User: The target is a VOC domain-containing protein from Peptoniphilus, possibly just one domain of it: MTPLTMTLGVEDVQSALYFYGDLFPVEINERQEKEGEILSARLTLFHIPFELVRDPRGPLADNGGITFTVEVEEDHLETLYDDALERDALPLLEPCFSGDGTLKTALFLDPFGFKWALTATVRC

The starting binder is a nanobody: DVQLQESGGGLVQAGGSLRLSCAASGSTSSINNRGWWRQAPGKEREFVARIFSGGLTDLADSVKGRFTISIDSAENTLALQMNRLKPEDTAVYYCFARQGKDYWGQGTQVTVSS

The two are predicted to dock like this:
Amino acid sequence: MTPLTMTLGVEDVQSALYFYGDLFPVEINERQEKEGEILSARLTLFHIPFELVRDPRGPLADNGGITFTVEVEEDHLETLYDDALERDALPLLEPCFSGDGTLKTALFLDPFGFKWALTATVRC
Amino acid sequence: DVQLQESGGGLVQAGGSLRLSCAASGSTSSINNRGWWRQAPGKEREFVARIFSGGLTDLADSVKGRFTISIDSAENTLALQMNRLKPEDTAVYYCFARQGKDYWGQGTQVTVSS
């Protein structure tokens, strides 16, 4: 594993696990629980280690400067974007093409305050 | 490509138990989650239960405490153990897998007589 882990403070770790596990093929490596509540979880998304930690104050990392970018297949981008919005994400950029038409991009803010970009290479 | 095949449906008296199975074949290594949905006559398809990697589960309120979802990784088989069945549980039960997009089985009928 890399020596770097992305730690996300979220108000409800279980809800975040459901959200990310529904959108992405996350591997949940371990969870720490107390009295039926998940206090933290370690997971791997596309070989990147993440940790979700319960923080009742909400996202501490939402400073407007960090965006997680995921490359997806073109025919899945709009469906994945719509799935995120159905799960209470907020639209930041509707799916659109680059000026030369070779790239499609969408952005959303997840319910936990983190920005995500979806990108796809457009094929003829 | 994921192919899903349900089994284990049937007729059972209220209060009884039934175990559904779903065999998955094809490219299953990157499945987001798997689960069960059901559709009663004249109703919309509704969520029943799902399971994520690491054993995290999510069950509909109407089945919590009565249904248990599990996966046998060695046989790549999803199971739904249904206990204390009620007539309201009567429906066609569909196996479900999310892997970028949604894959569905053909459905298996569960009928709970009063």

How does it sit?

Model: Every structure and outcome here is computed, with no measured affinity behind it. Numbering runs sequentially along each chain, rather than by an antibody scheme.

The nanobody covers a target helix bearing L17, Y18, G21 and D22, plus the following loop and strand. CDR1 meets the helix's end and the loop, CDR2 lies across Y18 and reaches I28 and R31, and CDR3 bridges D22 and D83, on another helix.

User: What does R50→M do in CDR2, where the arginine forms a salt bridge with the target's D22?

Model: It is predicted to diminish binding sharply, and no reliable pose emerges. Methionine is long but uncharged, so the likely cost is the lost pairing with D22.

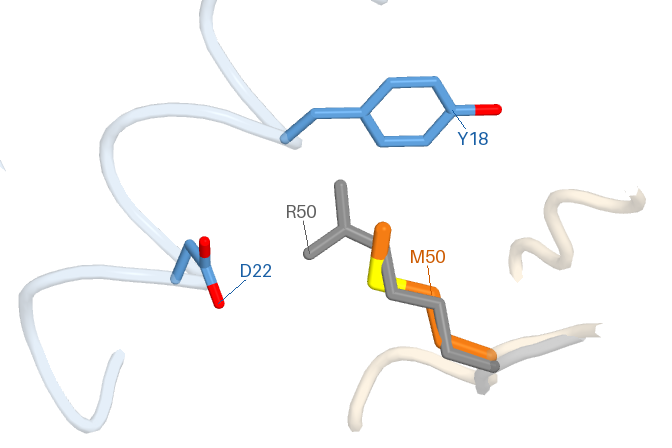
R50→M laid onto the earlier pose near target Y18 and D22, with the old side chain gray, the new one orange and target residues blue. The close-ups each come from a single predicted structure, whose polar contacts are dashed; a bond that most other predictions lack is treated as absent in the text.

User: And D58→Y? That CDR2 aspartate rests against the target's Y18.

Model: This variant is far inferior by the score, with no trustworthy placement on the target. A bulky ring may not fit beside Y18, or the aspartate's own chemistry may matter.

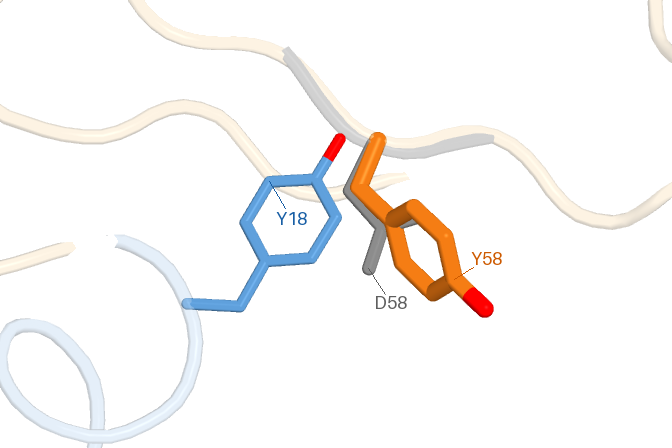
D58→Y laid onto the earlier pose beside target Y18.

User: What about N32→R/G100→I? In CDR1, N32 hydrogen-bonds to the backbone of target D22 and lies against F24 and P25. In CDR3, G100 has no steady contact.

Model: The pair is predicted to boost binding and becomes the current lead. R32 hydrogen-bonds to the target backbone at both D22 and L23, and rests on L23 and F24, while I100 reaches the target's H76. Arginine suits the exposed carbonyls at a helix end, and isoleucine adds nonpolar surface. Either could help, but the credit cannot be divided.

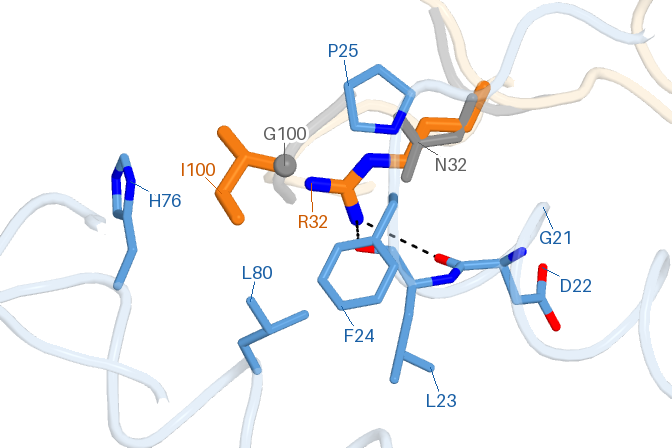
N32→R/G100→I with target D22, L23, F24 and H76.

User: Suppose that new arginine, with its hold on target D22, L23 and F24, undergoes R32→T.

Model: The swap is predicted to destabilize the complex severely, leaving the pose uncertain. Threonine is short and branches near the backbone, so it probably cannot reach the same carbonyls.

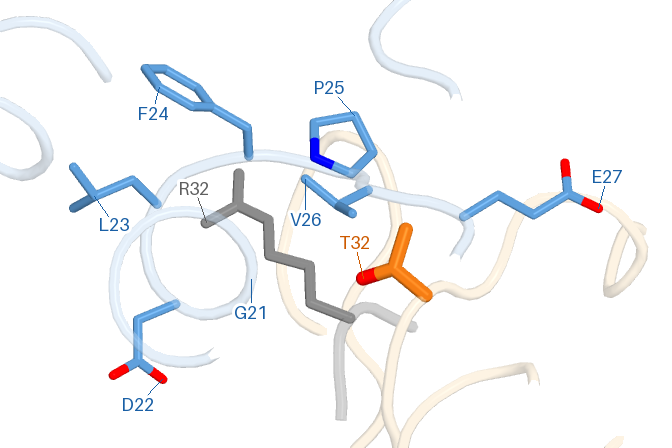
R32→T beside the target stretch from G21 to E27.

User: How does L56→I fare? This CDR2 leucine nestles against target L17, Y18 and I28.

Model: Much inferior by the score. Isoleucine touches the target's I28 and R31 but loses L17 and Y18. The side chains are isomers, which suggests that shape matters: leucine branches farther out and can meet helix and strand together.

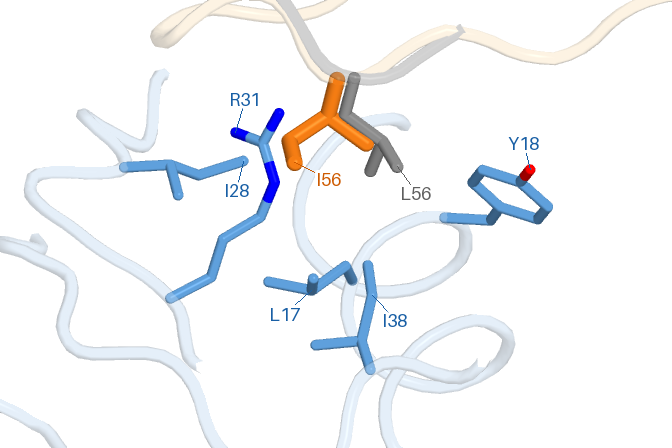
L56→I among target L17, Y18, I28 and R31.

User: Take R98→T in CDR3. The arginine forms salt bridges with target D22 and D83, also meets D22 through packing and a backbone hydrogen bond, and sits near the like-charged R87.

Model: Predicted binding diminishes greatly, and no dependable pose is found. Threonine removes the repulsion from R87, but losing the reach and charge to pair with an aspartate apparently costs more.

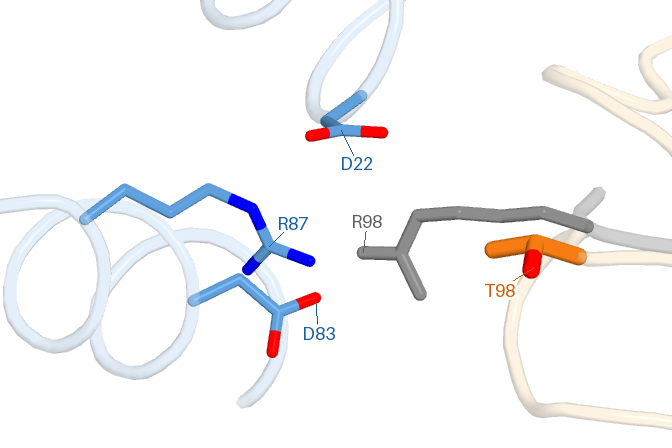
R98→T with target D22, D83 and R87.

User: What happens with T57→L? This CDR2 residue hydrogen-bonds to the target's Y18 through its own backbone.

Model: It is predicted to stabilize the complex, so L57 joins R32 and I100 in the current lead. The backbone bond persists and no new contact appears, so the contacts don't explain the gain. An effect on the nanobody's local conformation is one possibility.

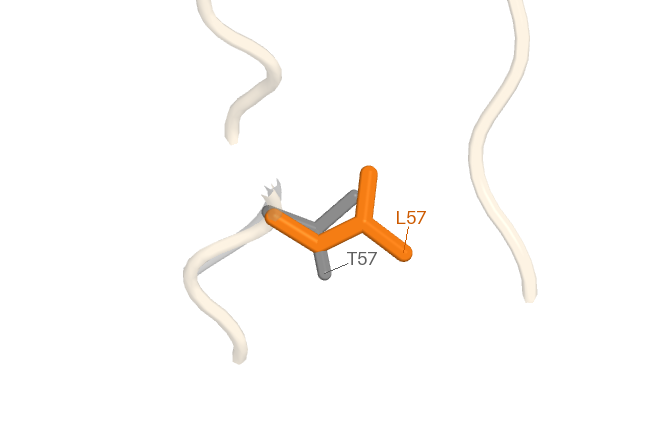
T57→L, with no target residue close enough to be drawn.

User: And F52→E, where the CDR2 ring lies on target Y18 and G21?

Model: By the score it is far inferior, and its placement is unresolved. G21 has no side chain, leaving a flat patch of helix that a ring can cover. Glutamate probably covers it poorly, and it brings negative charge near the target's D22.

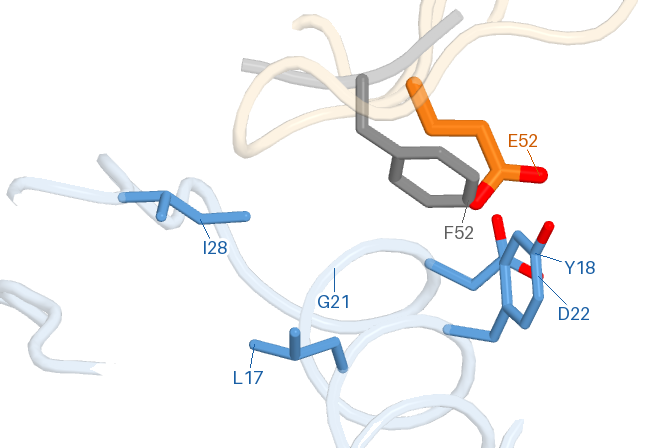
F52→E near target Y18, G21 and D22.

User: What does L56→G do? In the current lead, the leucine touches target L17, Y18, I28 and R31.

Model: A large destabilization of the complex is predicted, with no credible pose. Glycine presumably leaves that largely nonpolar patch unfilled and may also loosen CDR2.

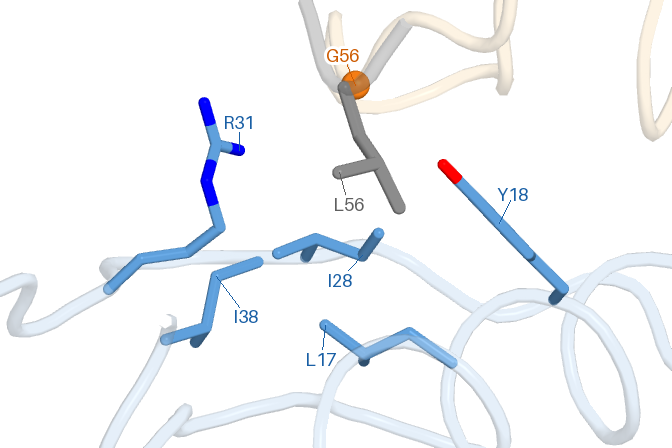
L56→G laid onto the earlier pose among target L17, Y18, I28 and R31.

User: How about R32→G, at the arginine that holds the backbone of target D22 and L23 and leans on F24?

Model: It is predicted to diminish binding greatly. The nanobody shifts, and G32 only grazes target P25, V26 and E27. Binder F52 picks up target I28, L56 picks up I38, and R98 bonds to the backbone of G21. However, binder N33 loses its hydrogen bond to D22, and R98 loses its salt bridges to D22 and D83. The side chain at 32 seems to help position the whole interface.

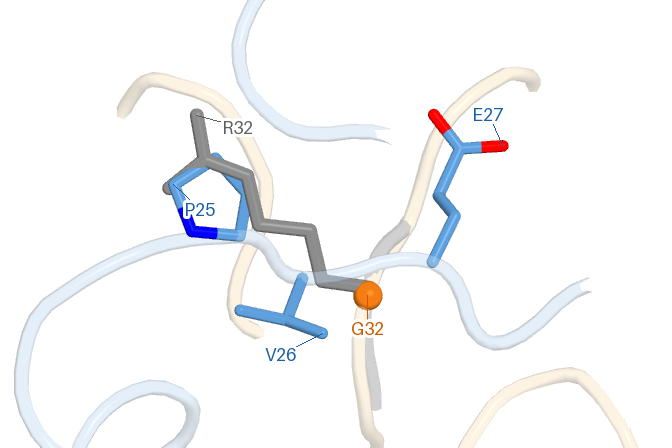
R32→G with the old binder laid onto the new pose, near target P25, V26 and E27.

User: And L56→Q, replacing the leucine against target L17, Y18, I28 and R31?

Model: The variant comes out far inferior by the score, without a convincing pose. Glutamine is similar in size but polar. Alongside isoleucine and glycine, it suggests that this spot needs both leucine's shape and its nonpolar surface.

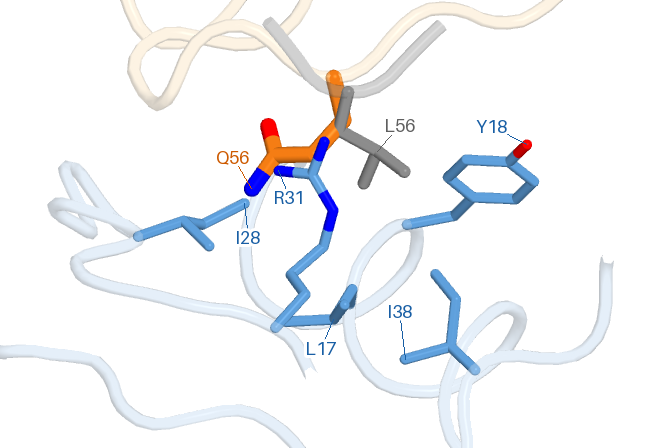
L56→Q laid onto the earlier pose among target L17, Y18, I28 and R31.

User: What about G54→E? The backbone of this CDR2 glycine hydrogen-bonds to the target's R31.

Model: That is predicted to destabilize the complex considerably. E54 touches target I28 and bonds to its backbone, but sits near the negatively charged E27. The R31 bond disappears, as does the packing of binder S53 on E27. Charge repulsion is a plausible cause, and the turn may also need glycine's flexibility.

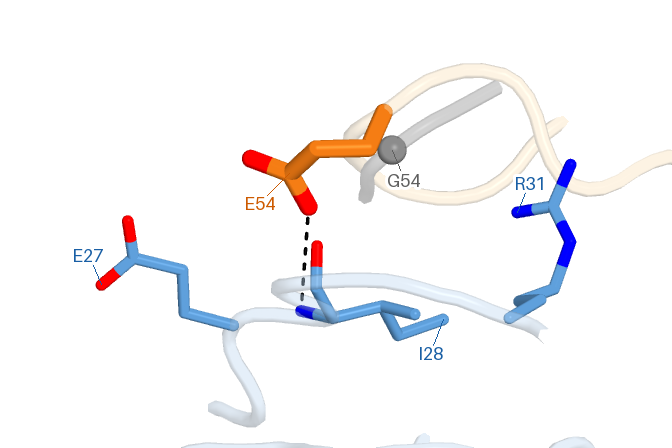
G54→E with target E27, I28 and R31.

User: What comes of D58→G, at the aspartate beside target Y18?

Model: Binding is predicted to diminish steeply, and the pose cannot be assigned with confidence. Since tyrosine also fares poorly here, crowding alone is an unlikely explanation. Aspartate may contribute something specific.

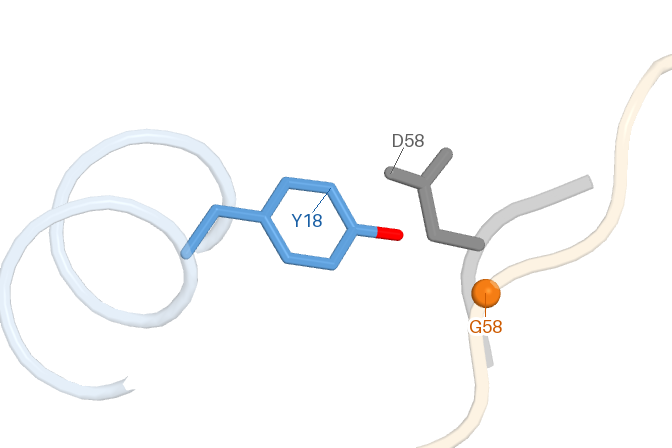
D58→G beside target Y18.

User: And R32→K? The arginine bonds to the backbone of target D22 and L23 and rests on L23 and F24.

Model: The two are about level by the score, and the current lead keeps arginine. Lysine retains the L23 backbone bond and the packing on L23 and F24, though not the D22 bond. A long, positive side chain appears to be enough, supplying reach that threonine and glycine lack.

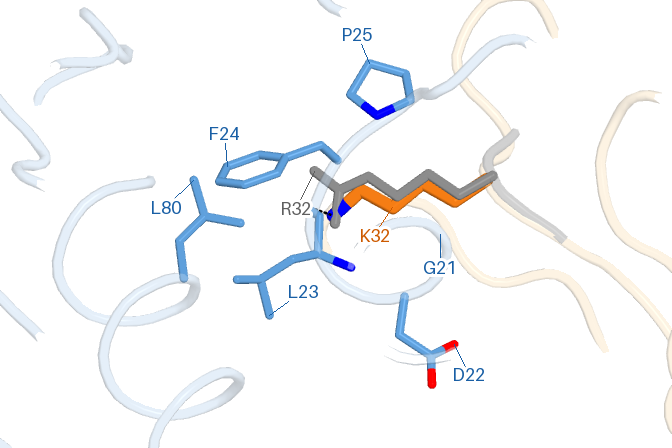
R32→K with target D22, L23 and F24.

User: What does R98→K do? That arginine pairs with target D22 and D83, with R87 close by.

Model: It is superior by the score, and K98 enters the current lead. Lysine keeps the D83 salt bridge and stays near R87, but drops the D22 contacts. Why fewer contacts should help is unclear. Taken with the threonine result, it suggests that a positive charge reaching D83 is what counts, while binder N33 and R50 still engage D22.

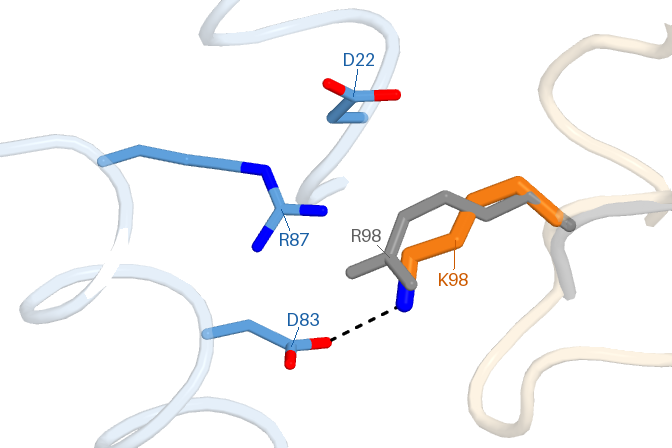
R98→K with target D22, D83 and R87.

User: With K98 in place, what does D58→G do? The aspartate still lies against target Y18.

Model: Again it is predicted to destabilize the complex greatly. This time a pose emerges, in which G58 scarcely brushes Y18 and binder S53 loses its packing on target E27. That more distant loss hints that D58 helps seat CDR2 as a whole.

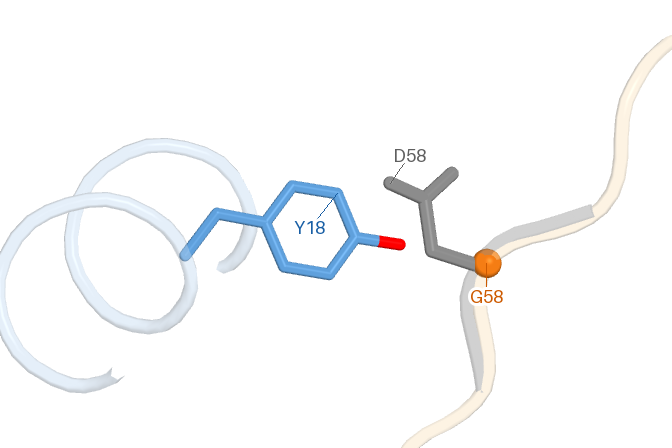
D58→G in the K98 background, beside target Y18.

User: And I100→F? The CDR3 isoleucine now rests on target H76 and T79.

Model: This is predicted to diminish binding, by a plain but not drastic margin. Phenylalanine keeps H76 and loses T79. A compact, branched side chain may fit between these helix residues better than a flat ring.

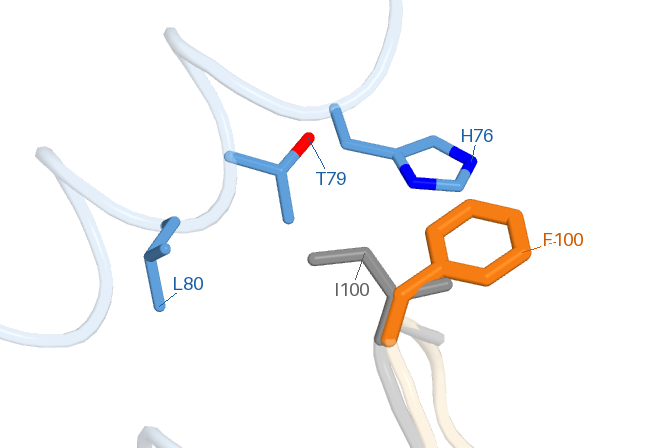
I100→F with target H76, T79 and L80.

User: How does F52→I fare, replacing the ring on target Y18 and G21?

Model: It ends up far inferior by the score, and no pose is reliable. Isoleucine is nonpolar, yet it fares poorly like glutamate, so this patch probably favors a broad, flat ring.

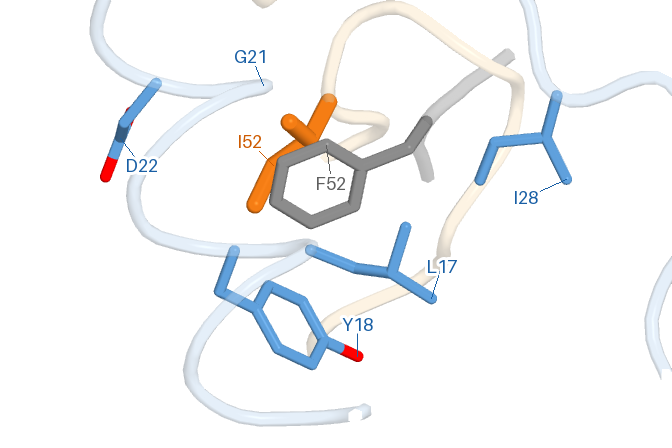
F52→I near target Y18, G21 and D22.

User: Which design comes out best overall?

Model: The one carrying N32→R/T57→L/R98→K/G100→I. It is far superior to the start by the score, and its interface is predicted with confidence.

Its sequence is: DVQLQESGGGLVQAGGSLRLSCAASGSTSSIRNRGWWRQAPGKEREFVARIFSGGLLDLADSVKGRFTISIDSAENTLALQMNRLKPEDTAVYYCFAKQIKDYWGQGTQVTVSS

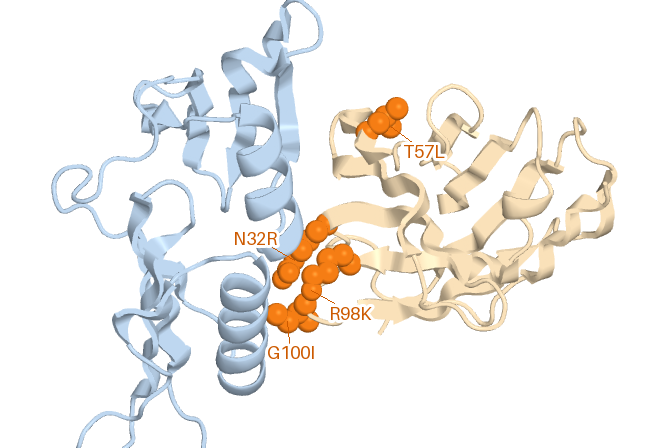
The whole final complex, with the target pale blue, the binder pale orange and the side chains that differ from the start as orange spheres.

User: What does this target want from a binder?

Model: The predictions favor positive side chains around the target's helix end and aspartates: arginine or lysine at binder position 32 for the backbone near L23, R50 for D22, and lysine ahead of arginine at 98 for D83. Binder N33 also bonds to G21 and D22, though no variant tests it.

Around the target's Y18, they favor precise shapes in the binder: a phenylalanine ring at 52, leucine at 56 spanning L17, Y18 and I28, and aspartate at 58. They also prefer glycine at 54, leucine over threonine at 57 for reasons the contacts leave open, and isoleucine over phenylalanine at 100, against target H76 and T79.

They disfavor removing the charge at binder positions 50 or 98, threonine or glycine at 32, glycine or tyrosine at 58, and glutamate near the target's D22 or E27. At 52 and 56, even another nonpolar side chain can be predicted to diminish binding sharply.